# Antibody substitutions against a halobacterial DUF3006 protein

The target is a DUF3006 domain-containing protein from Halobacteria, and the sequence used may represent just one domain of it. The site consists mainly of strands and their connecting loops, mixing many acidic side chains with hydrophobic ones and a few arginines. The binder is an antibody Fv.

Target sequence: MAADGTFTGVVDRFEADRAVVLLEADGETIDEIVLDKDRLPEDGRHVDAVLTIELEDGGIQEIAYEADETESRSERAQRRFDSLSQRPPTSEDDSGST

Starting Fv: VH: DVQLVESGGGLVQPGGSRKLSCAASGFPVKEFVVHWVRQAPEKGLEWVAYISRGGDKKYYADTVKGRFTISRDNPKNTLFLQMTSLRSEDTAMYYCARASMINVDGPWAMGVWGAGTTVTVSS VL: DIQLTQSPASLAVSLGQRVTISCRASESLDYNGLSALQWYQQKPGQPPKLLIYAASILKSGVPARFSGSGSGTDFSLNIHPVEEDDIAMYFCQQSYSDHSTFGGGTKLEIK

Predicted complex (target, then binder):
């Protein structure tokens, strides 16, 4: 059983020396938190980094960088972008798309 | 999809009792601290109470301590505010509000609010 | 309990102008290198909406024309440029103590 308070986090942005991380449950963002940048694993100190975050008793116990999931999400996003950019403009707005 | 819905408000006489409910959906409430905040008509916000994730620690504003009891039913994804010995100054809109689940490295904030339920204490 | 004093209590400004709302705490709100001070917007008939947490961190989805600053006991909410959608009450709130408190509120109107 996954430990209570284990969440997927995605680095959304940095504000000075702080990271804003979006927490996910079941593929949906359910919260946002702020962490010192130094609390992130070195490899996970970038936008879109996927993290596993263990919470215990109101505190962060562990933060792990998920390199494979980060790469997988990036590749999926790139494939989706490549597919859309190769499609001709839709017929309903072939000259006036917004 | 994250939502809080308060219920159980209404008209009550001074000295009376009322139990408010806060139903959470779209997230497991057991992972979050939840607060009650009230707002008297045409007035500002007043924090009322909060309860720890497990329900073992409860905090109350001095204005309600001894008269109000906060509780939670995590399996039902619901919180409660039991109010007793109600006074006219307890007349207010009552909101439940969810704090961020992470407060270890920084302050928490109330990021999710319900629409509120009104309690009116009047003779 | 920690008292929060907001000023002004109300103000009216023209569209496009800058608004600064002050919140002063009776004790320092510094906590682990951050400040336990939040700003909320409340439009008529609606619940409060979180704008800024930790004094200066903008909540996701809040327009960048909102900003917060300050530390210790003195904090400010800045709105620039002011838009019609910003007509609301604004409240500061401290989460430093287990007994949270709100400021008295500031009403913003467009003249």
């Amino acid at each position: 059983m996954a430990a209570d308070g284990t969440f997927t986090g995605v680095v959304d942005r940095f504000e000075a020396d702080r990271a804003v991380v979006l927490l996910e449950a079941d593929g949906e963002t359910i919260d946002e938190i702020v962490l010192d940048k130094d609390r992130l694993p070195e490899d996970g100190r970038h936008v879109d980094a996927v993290l596993t975050i263990e919470l215990e008793d109101g505190g962060i116990q562990e933060i792990a960088y998920e390199a494979d999931e980060t790469e997988s999400r990036s590749e999926r996003a790139q494939r989706r972008f490549d597919s859309l950019s190769q499609r001709p403009p839709t017929s309903e707005d072939d000259s006036g798309s917004t | 999809d994250v939502q809080l819905v308060e219920s159980g408000g209404g008209l009550v006489q001074p000295g009376g009792s009322r139990k408010l409910s806060c139903a959470a959906s779209g997230f497991p409430v057991k992972e979050f601290v939840v607060h009650w905040v009230r707002q008297a008509p045409e007035k500002g916000l007043e924090w009322v109470a909060y309860i720890s994730r497990g329900g073992d620690k409860k905090y109350y504003a001095d204005t309600v301590k001894g008269r109000f009891t906060i509780s939670r039913d995590n399996p039902k994804n619901t919180l409660f505010l039991q109010m007793t010995s109600l006074r006219s100054e307890d007349t207010a809109m009552y909101y439940c509000a969810r704090a961020s689940m992470i407060n270890v490295d920084g302050p928490w904030a109330m990021g999710v609010w319900g629409a509120g339920t009104t309690v009116t204490v009047s003779s | 309990d920690i008292q929060l004093t907001q000023s002004p209590a109300s103000l009216a400004v023209s569209l496009g102008q800058r608004v600064t709302i002050s919140c002063r705490a009776s004790e320092s709100l510094d906590y682990n290198g951050l400040s336990a001070l939040q700003w909320y917007q409340q439009k008529p008939g609606q619940p409060p909406k979180l704008l800024i947490y930790a004094a200066s961190i903008l909540k996701s989805g809040v327009p960048a024309r909102f900003s917060g600053s300050g530390s210790g006991t003195d904090f400010s909410l800045n709105i620039h440029p002011v838009e019609e959608d910003d007509i609301a009450m604004y409240f500061c709130q401290q989460s430093y103590s287990d007994h949270s408190t709100f400021g008295g509120g500031t009403k913003l109107e467009i003249k």

Every structure and binding effect described here is predicted by computation, not measured. Numbering runs sequentially along each chain and follows no antibody scheme. Binder residues are marked VH or VL, and unmarked residues belong to the target. Each mutant is built on and compared with the parent sequence, meaning the best design up to that point.

## VH K30R, VH F32D and VL L58F

In the starting design, VH Lys30 grazes Asp4, VH Phe32 rests against Ile30 and Asp31, and the backbone of VL Leu58 hydrogen-bonds to Arg13. Modelled with the target, this mutant appears to be a weaker binder and is dropped.

The pose shifts. VL Phe58 keeps the backbone bond and adds packing on Arg13, while VH Arg30 finds no steady partner. VH Asp32 puts a negative charge beside Asp31, a plausible source of repulsion, though its effect is not isolated.

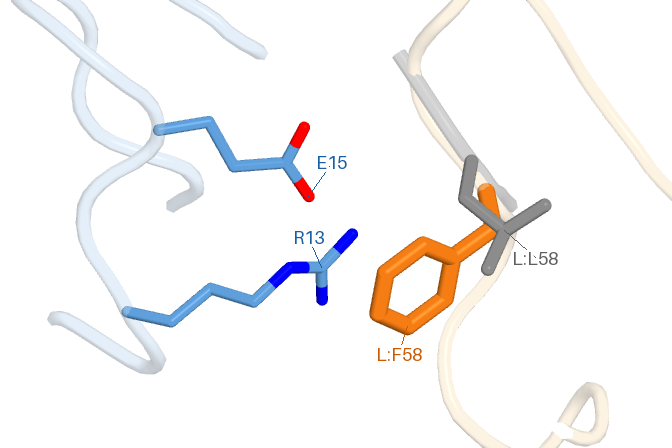
VL L58F near Arg13 and Glu15, with the old side chain gray, the new one orange and target residues blue. Each close-up shows one of several predicted models, with close polar atoms joined by dashes; the text goes by what most predictions agree on, which may be fewer bonds.

## VH R53Q and VH S100K

VH Arg53, in CDR-H2, lightly touches Asp57 and Gly58, and VH Ser100, in CDR-H3, hydrogen-bonds to Asp31. The prediction classes this mutant as affinity-reducing, so the parent sequence stands.

VH Gln53 has no steady contact, and VH Lys100 only brushes Asp31, Glu32 and Val34. Lysine might seem suited to these acidic neighbours, but it forms no salt bridge and the serine's hydrogen bond is lost. Either substitution could be responsible.

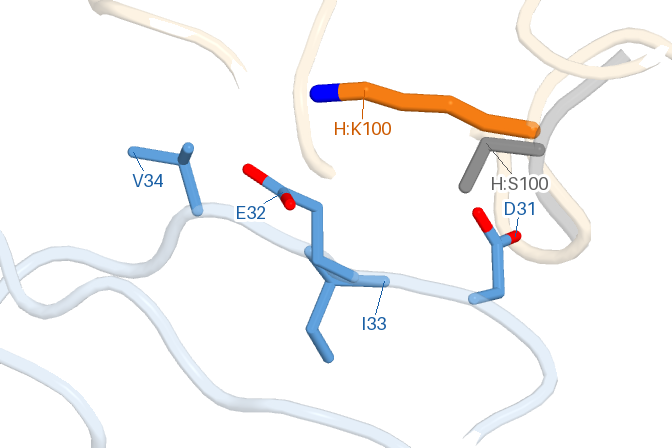
VH S100K beside Asp31, Glu32, Ile33 and Val34.

## VL G33S

VL Gly33, in CDR-L1, hydrogen-bonds to Arg18 through its backbone. Once serine is introduced, the predicted interaction stays about as strong as before, and the substitution is not adopted.

VL Ser33 makes only marginal contact with Arg18 and Asp36, while VH Val104 picks up packing on Ile60. These small changes may offset each other.

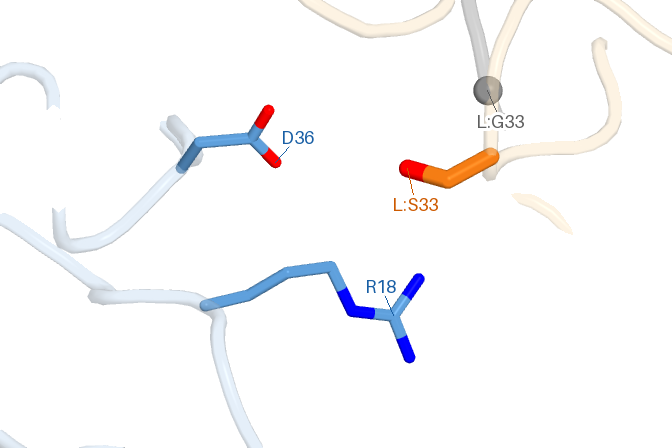
VL G33S beside Arg18 and Asp36.

## VH E31A, VH M101A and VH I102V

VH Glu31 lies against Phe7. VH Met101 contacts Phe7, Leu23 and Leu55 and bonds to Asp31 through its backbone, while VH Ile102 sits on Ile33, Leu55 and Ile60. With all three shortened, predicted binding rises sharply, and this mutant becomes the parent sequence.

VH Ala31 and VH Val102 retain their predecessors' partners. VH Ala101 gives up the methionine's packing but keeps the backbone bond, and VH Arg53 now packs on Asp57 and forms a salt bridge with it. Smaller side chains may let the loops settle better, and removing a glutamate may help against an acidic target. The credit belongs to the set as a whole.

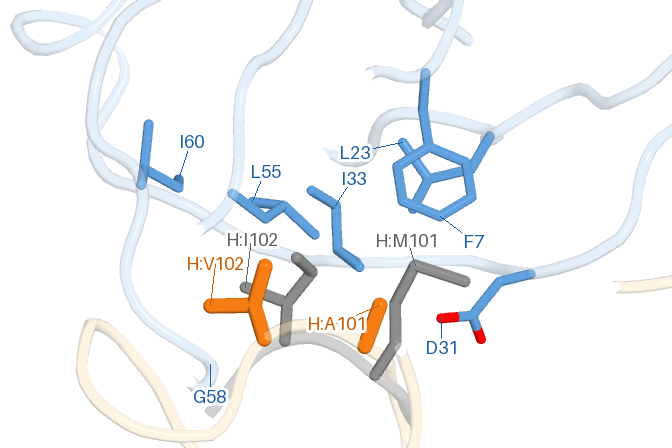
VH M101A and VH I102V among Phe7, Leu23, Asp31, Ile33, Leu55, Gly58 and Ile60.

## VH R53F and VL Y53E

VH Arg53 pairs with Asp57, while the framework residue VL Tyr53 hydrogen-bonds to Glu32 and lies against Glu32 and Val34. Versus the parent sequence, this mutant is predicted to bind far worse and is discarded.

The model cannot place the Fv reliably, so its new contacts are unknown. Phenylalanine cannot make the salt bridge, and glutamate would bring like charge toward Glu32. Both are reasonable suspects.

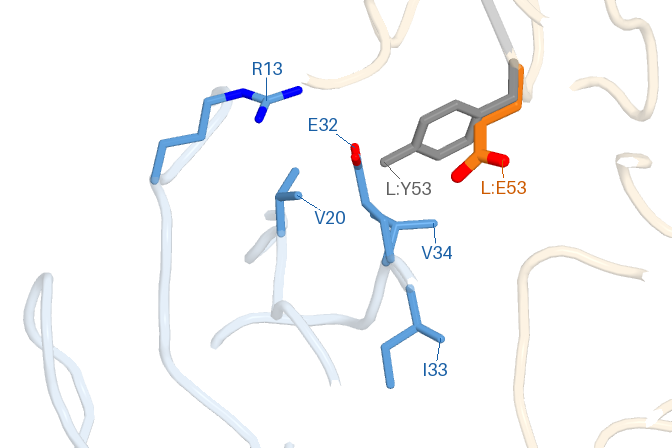
VL Y53E, overlaid on the parent's pose, near Arg13, Val20, Glu32, Ile33 and Val34.

## VH S100V

In the present parent sequence, VH Ser100 only skims Asp31 and Glu32. With valine here, the modelled interaction is strongly disfavoured, and serine stays.

VH Val100 packs on Asp31, but the pose moves. VH Phe27 loses Ile30, and VH Arg53 loses Asp57. A branched, nonpolar group beside a carboxylate probably disturbs the seating of the loops. A residue with little direct contact can still be hard to replace.

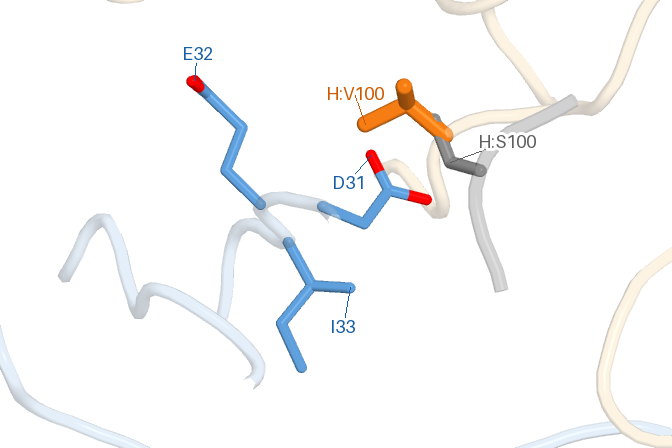
VH S100V beside Asp31, Glu32 and Ile33.

## VH A31I and VH S100K

VH Ala31 touches Phe7, and VH Ser100 sits at the edge of Asp31 and Glu32. In the modelled complex, this mutant looks a much weaker binder and is set aside.

VH Ile31 still meets Phe7, and VH Lys100 packs on Glu32 and bonds to its backbone. However, the VH Arg53 salt bridge disappears, as does a backbone bond between VH Asn103 and Gly58. Added bulk at either position may buy local contact at the expense of the wider fit.

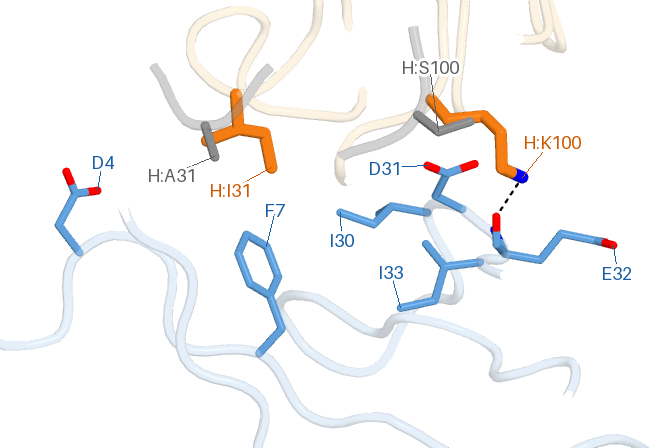
VH S100K and VH A31I with Asp4, Phe7, Ile30, Asp31, Glu32 and Ile33.

## VH K30E and VL N32T

VH Lys30 is in slight contact with Ala3 and Asp4, and the backbone of VL Asn32 bonds to Arg18. This pair is computed to reduce affinity and is not retained.

VH Glu30 grazes Ala2 and Ala3, VL Thr32 loses the bond to Arg18, and the VH Arg53 salt bridge breaks. The cost could come from those lost interactions or from reversing a charge near an acidic surface.

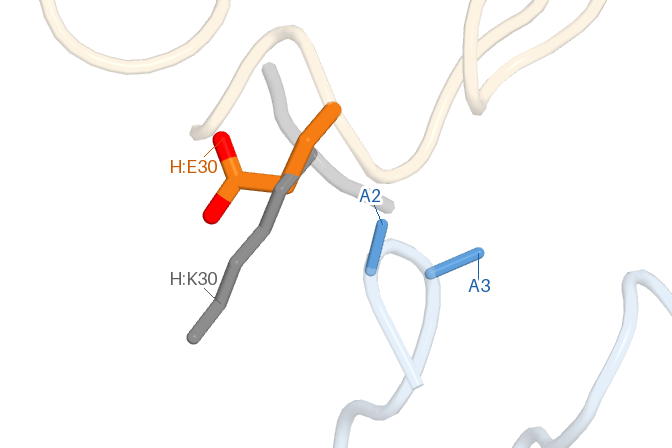
VH K30E near Ala2 and Ala3.

## VH R98Y and VL L58V

VH Arg98 bonds to the backbone of Ile30, lies against Asp31 and forms a salt bridge with it. VL Leu58 makes its backbone bond to Arg13. Once both are replaced, the predicted interaction is undermined, and the parent sequence is unchanged.

VH Tyr98 keeps the bond to Ile30 but cannot supply the charge, whereas VL Val58 preserves its bond. CDR-H1 gains contacts at the target's N-terminus, yet VH Ala31 leaves Phe7 and VH Val102 leaves Ile33. The missing salt bridge seems the likelier cause.

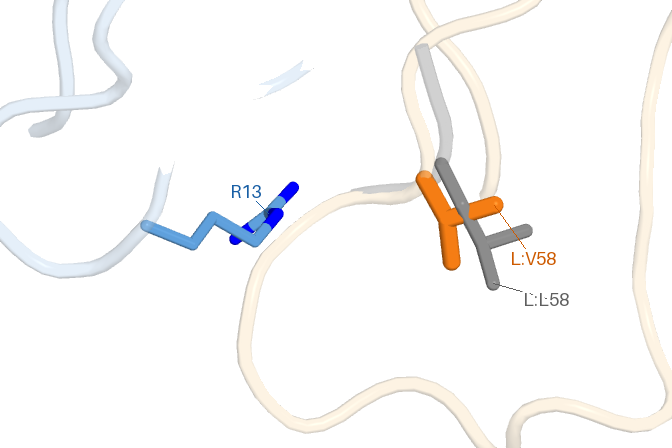
VL L58V beside Arg13.

## VL L34F

VL Leu34, in CDR-L1, rests on Arg18. Given phenylalanine here, predicted binding rises, and the substitution enters the parent sequence.

VL Phe34 keeps Arg18 and also reaches Val34 and Leu35. The broader ring probably covers nonpolar surface that leucine leaves exposed. As the only substitution in this mutant, it can take the credit.

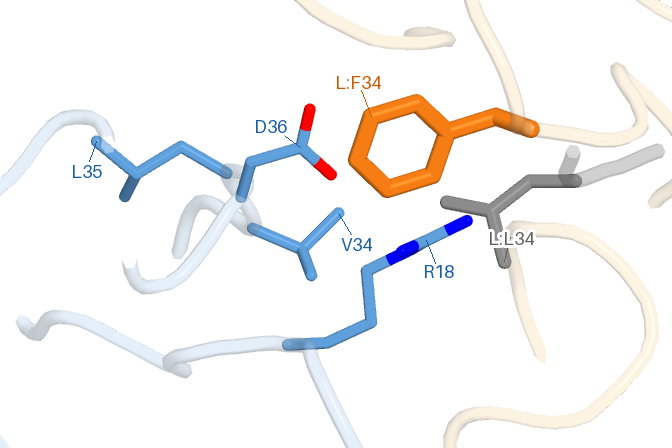
VL L34F with Arg18, Val34, Leu35 and Asp36.

## VL F34W, VL S56D and VL I57R

VL Phe34 covers Arg18, Val34 and Leu35. In CDR-L2, VL Ser56 brushes Glu15, and VL Ile57 contacts Glu15 and Val34. Compared with the parent sequence, this mutant is expected to bind much worse and is dropped.

No dependable pose emerges. Tryptophan may be too large, aspartate may repel Glu15, and arginine may suit Val34 poorly, but these possibilities cannot be separated.

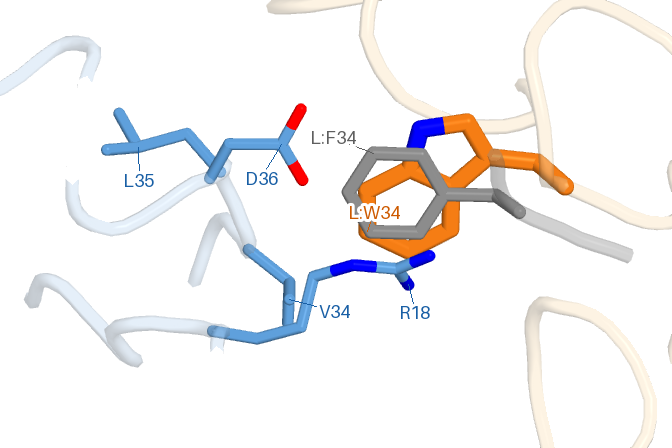
VL F34W, with Arg18, Val34, Leu35 and Asp36 drawn.

## VH D105Y

VH Asp105 forms a salt bridge with Arg39, packs on Ile60 and bonds to that residue's backbone. Tyrosine is predicted to disfavour the interaction, so aspartate remains.

VH Tyr105 holds no steady contact, and neighbouring VH Val104 loses Gly58 and Gly59. The aspartate appears to pin this part of CDR-H3. Even on an acidic target, a negative charge can be useful when it has a specific partner.

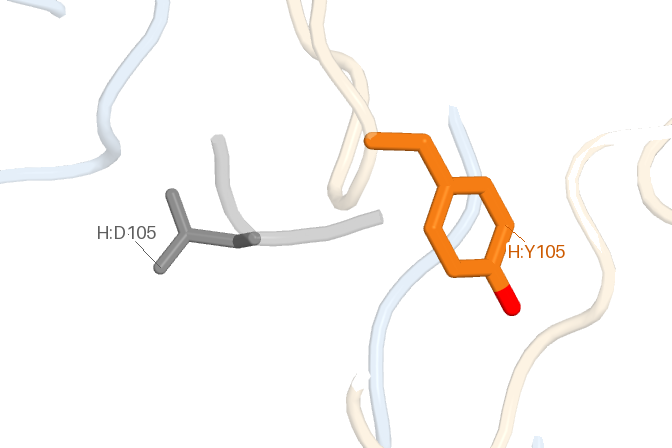
VH D105Y, with the parent binder overlaid on the new pose and no target residue near enough to draw.

## VH V102I, VH D105A and VL F34L

VH Val102 sits on Ile33, Leu55 and Ile60, VH Asp105 engages Arg39 and Ile60, and VL Phe34 spans Arg18, Val34 and Leu35. The modelled mutant is seemingly a far weaker binder and is not carried forward.

VH Ile102 keeps Ile33 but trades its other partners for Val34 and Leu35. VH Ala105 makes no steady contact, VL Leu34 reaches only Arg18, and the CDR-H3 backbone bonds to Gly58 are lost. This fits the single substitutions at VH 105 and VL 34, leaving the share of VH V102I uncertain.

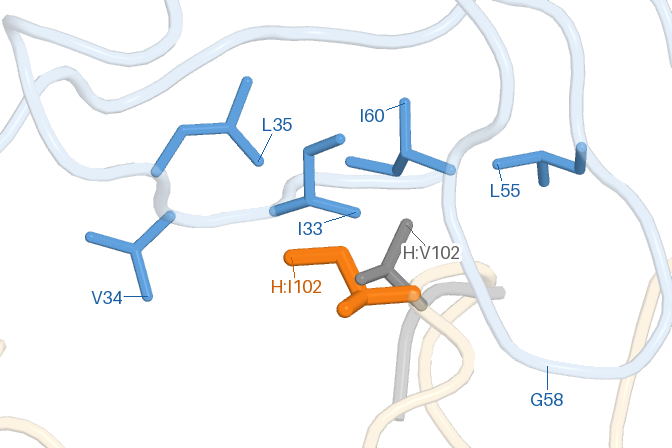
VH V102I among Ile33, Val34, Leu35, Leu55, Gly58 and Ile60.

## VH G106A and VL G33S

VH Gly106 scarcely reaches Val34, and VL Gly33 bonds to Arg18 through its backbone. The prediction classes this pair as affinity-enhancing, and both substitutions join the parent sequence.

VH Ala106 packs on Val34, while VL Ser33 keeps the backbone bond and adds a hydrogen bond to Asp36. Replacing glycines may also stiffen the loops. VL G33S alone is about neutral in the starting design, but its contacts and background differ here, so the gain cannot be assigned solely to the alanine.

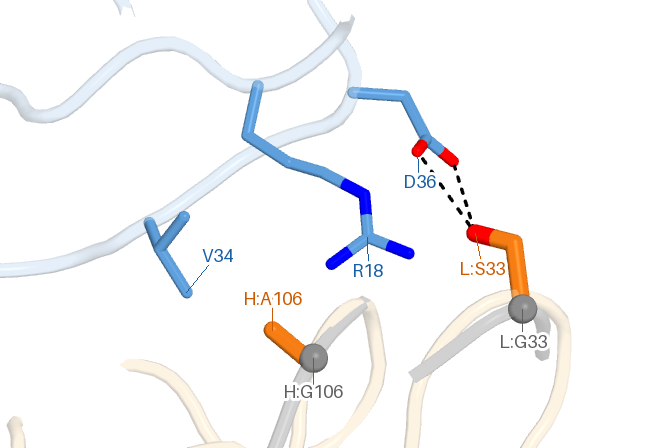
VL G33S and VH G106A with Arg18, Val34 and Asp36.

## VH R98G and VH S100L

VH Arg98 holds Ile30 and Asp31, while VH Ser100 lightly contacts Asp31 and Glu32. With both substitutions made, the computed interaction is badly weakened, and neither is kept.

VH Gly98 has no steady partner. VH Leu100 packs on Phe7, Leu23 and Asp31 and takes over the backbone bond to Asp31 from VH Ala101, suggesting that the loop has slipped. VH Phe27 loses Ile30, and VH Phe32 loses Asp31. The new packing, and a new salt bridge from VH Lys30 to Asp4, apparently fail to compensate.

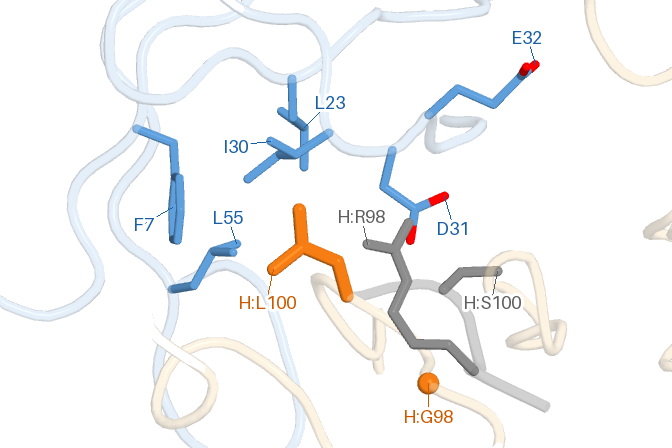
VH S100L and VH R98G with Phe7, Leu23, Ile30, Asp31, Glu32 and Leu55.

## VH F32Y and VL I57R

VH Phe32 lies on Ile30 and Asp31, and VL Ile57 on Glu15, Arg18 and Val34. Predicted binding drops steeply for this mutant, leaving the parent sequence in place.

The complex cannot be modelled with confidence, as with the other mutant containing VL I57R. That casts suspicion on an arginine so near Arg18 and Val34, but it is never tested alone, and the tyrosine hydroxyl may contribute.

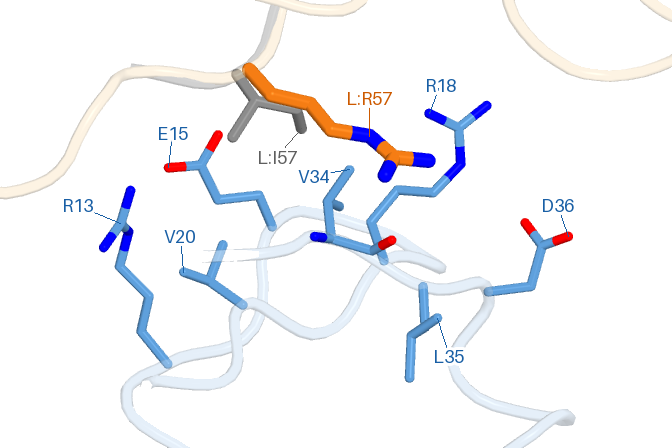
VL I57R, overlaid on the parent's pose, near Arg13, Glu15, Arg18, Val20, Val34, Leu35 and Asp36.

## VH R98V

This substitution changes only the arginine that bonds to the Ile30 backbone and pairs with Asp31. Versus the parent sequence, the mutant is predicted to bind far worse and is discarded.

VH Val98 makes no steady contact. The VH Arg53 salt bridge and the backbone bonds from VH Asn103 and VH Val104 to Gly58 also go. Arginine's reach and charge seem to steady the wider interface, consistent with the tyrosine and glycine mutants.

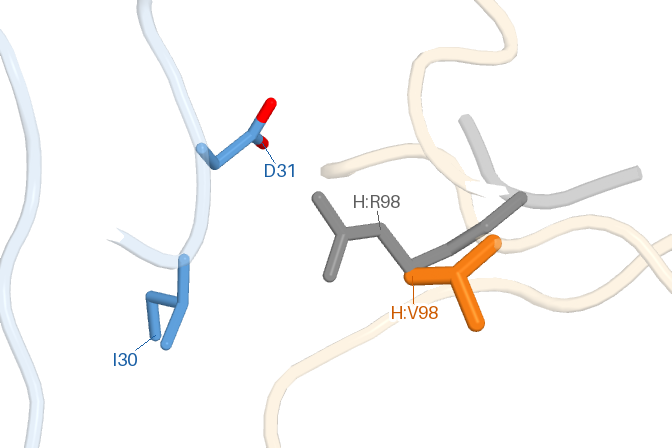
VH R98V near Ile30 and Asp31.

## The resulting design

The best design carries VH E31A, M101A, I102V and G106A, together with VL G33S and L34F. It is predicted to bind far better than the starting Fv, with a confidently modelled interface.

Final Fv: VH: DVQLVESGGGLVQPGGSRKLSCAASGFPVKAFVVHWVRQAPEKGLEWVAYISRGGDKKYYADTVKGRFTISRDNPKNTLFLQMTSLRSEDTAMYYCARASAVNVDAPWAMGVWGAGTTVTVSS VL: DIQLTQSPASLAVSLGQRVTISCRASESLDYNSFSALQWYQQKPGQPPKLLIYAASILKSGVPARFSGSGSGTDFSLNIHPVEEDDIAMYFCQQSYSDHSTFGGGTKLEIK

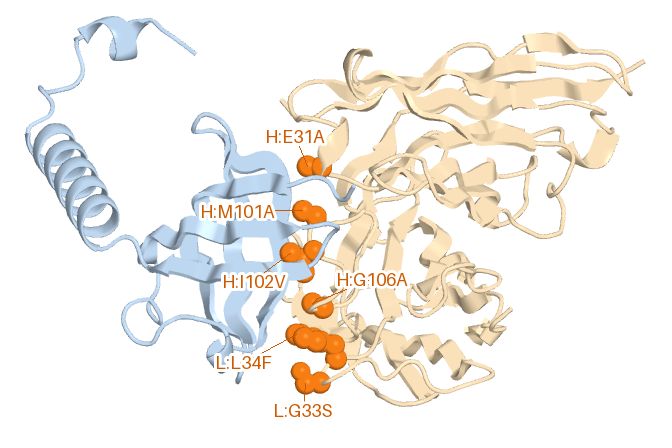
The final complex, with the target pale blue, the binder pale orange and side chains that differ from the start as orange spheres.

## What the predictions favour

The target's stretch from Ile30 to Asp36 is central to the interface. The predictions favour arginine at VH 98 to pair with Asp31, a small serine at VH 100 and aspartate at VH 105 to meet Arg39. Phenylalanine is preferred over leucine at VL 34, against Arg18, Val34 and Leu35. Single substitutions support each of these choices.

Combined substitutions favour compact side chains elsewhere: alanine at VH 31, 101 and 106, valine at VH 102 against Ile33, Leu55 and Ile60, and serine at VL 33 beside Asp36. Less directly, they support keeping VH Arg53 for Asp57, VH Phe32 on Ile30 and Asp31, VL Tyr53 on Glu32 and Val34, and VL Ile57 on Val34.

The predictions argue against enlarging VH 100, removing the charges at VH 98 or VH 105, and, more tentatively, placing acids beside the target's carboxylates or arginine at VL 57. Added contact tends to be favoured only when the existing salt bridges and the CDR-H3 backbone bonds to Gly58 survive it.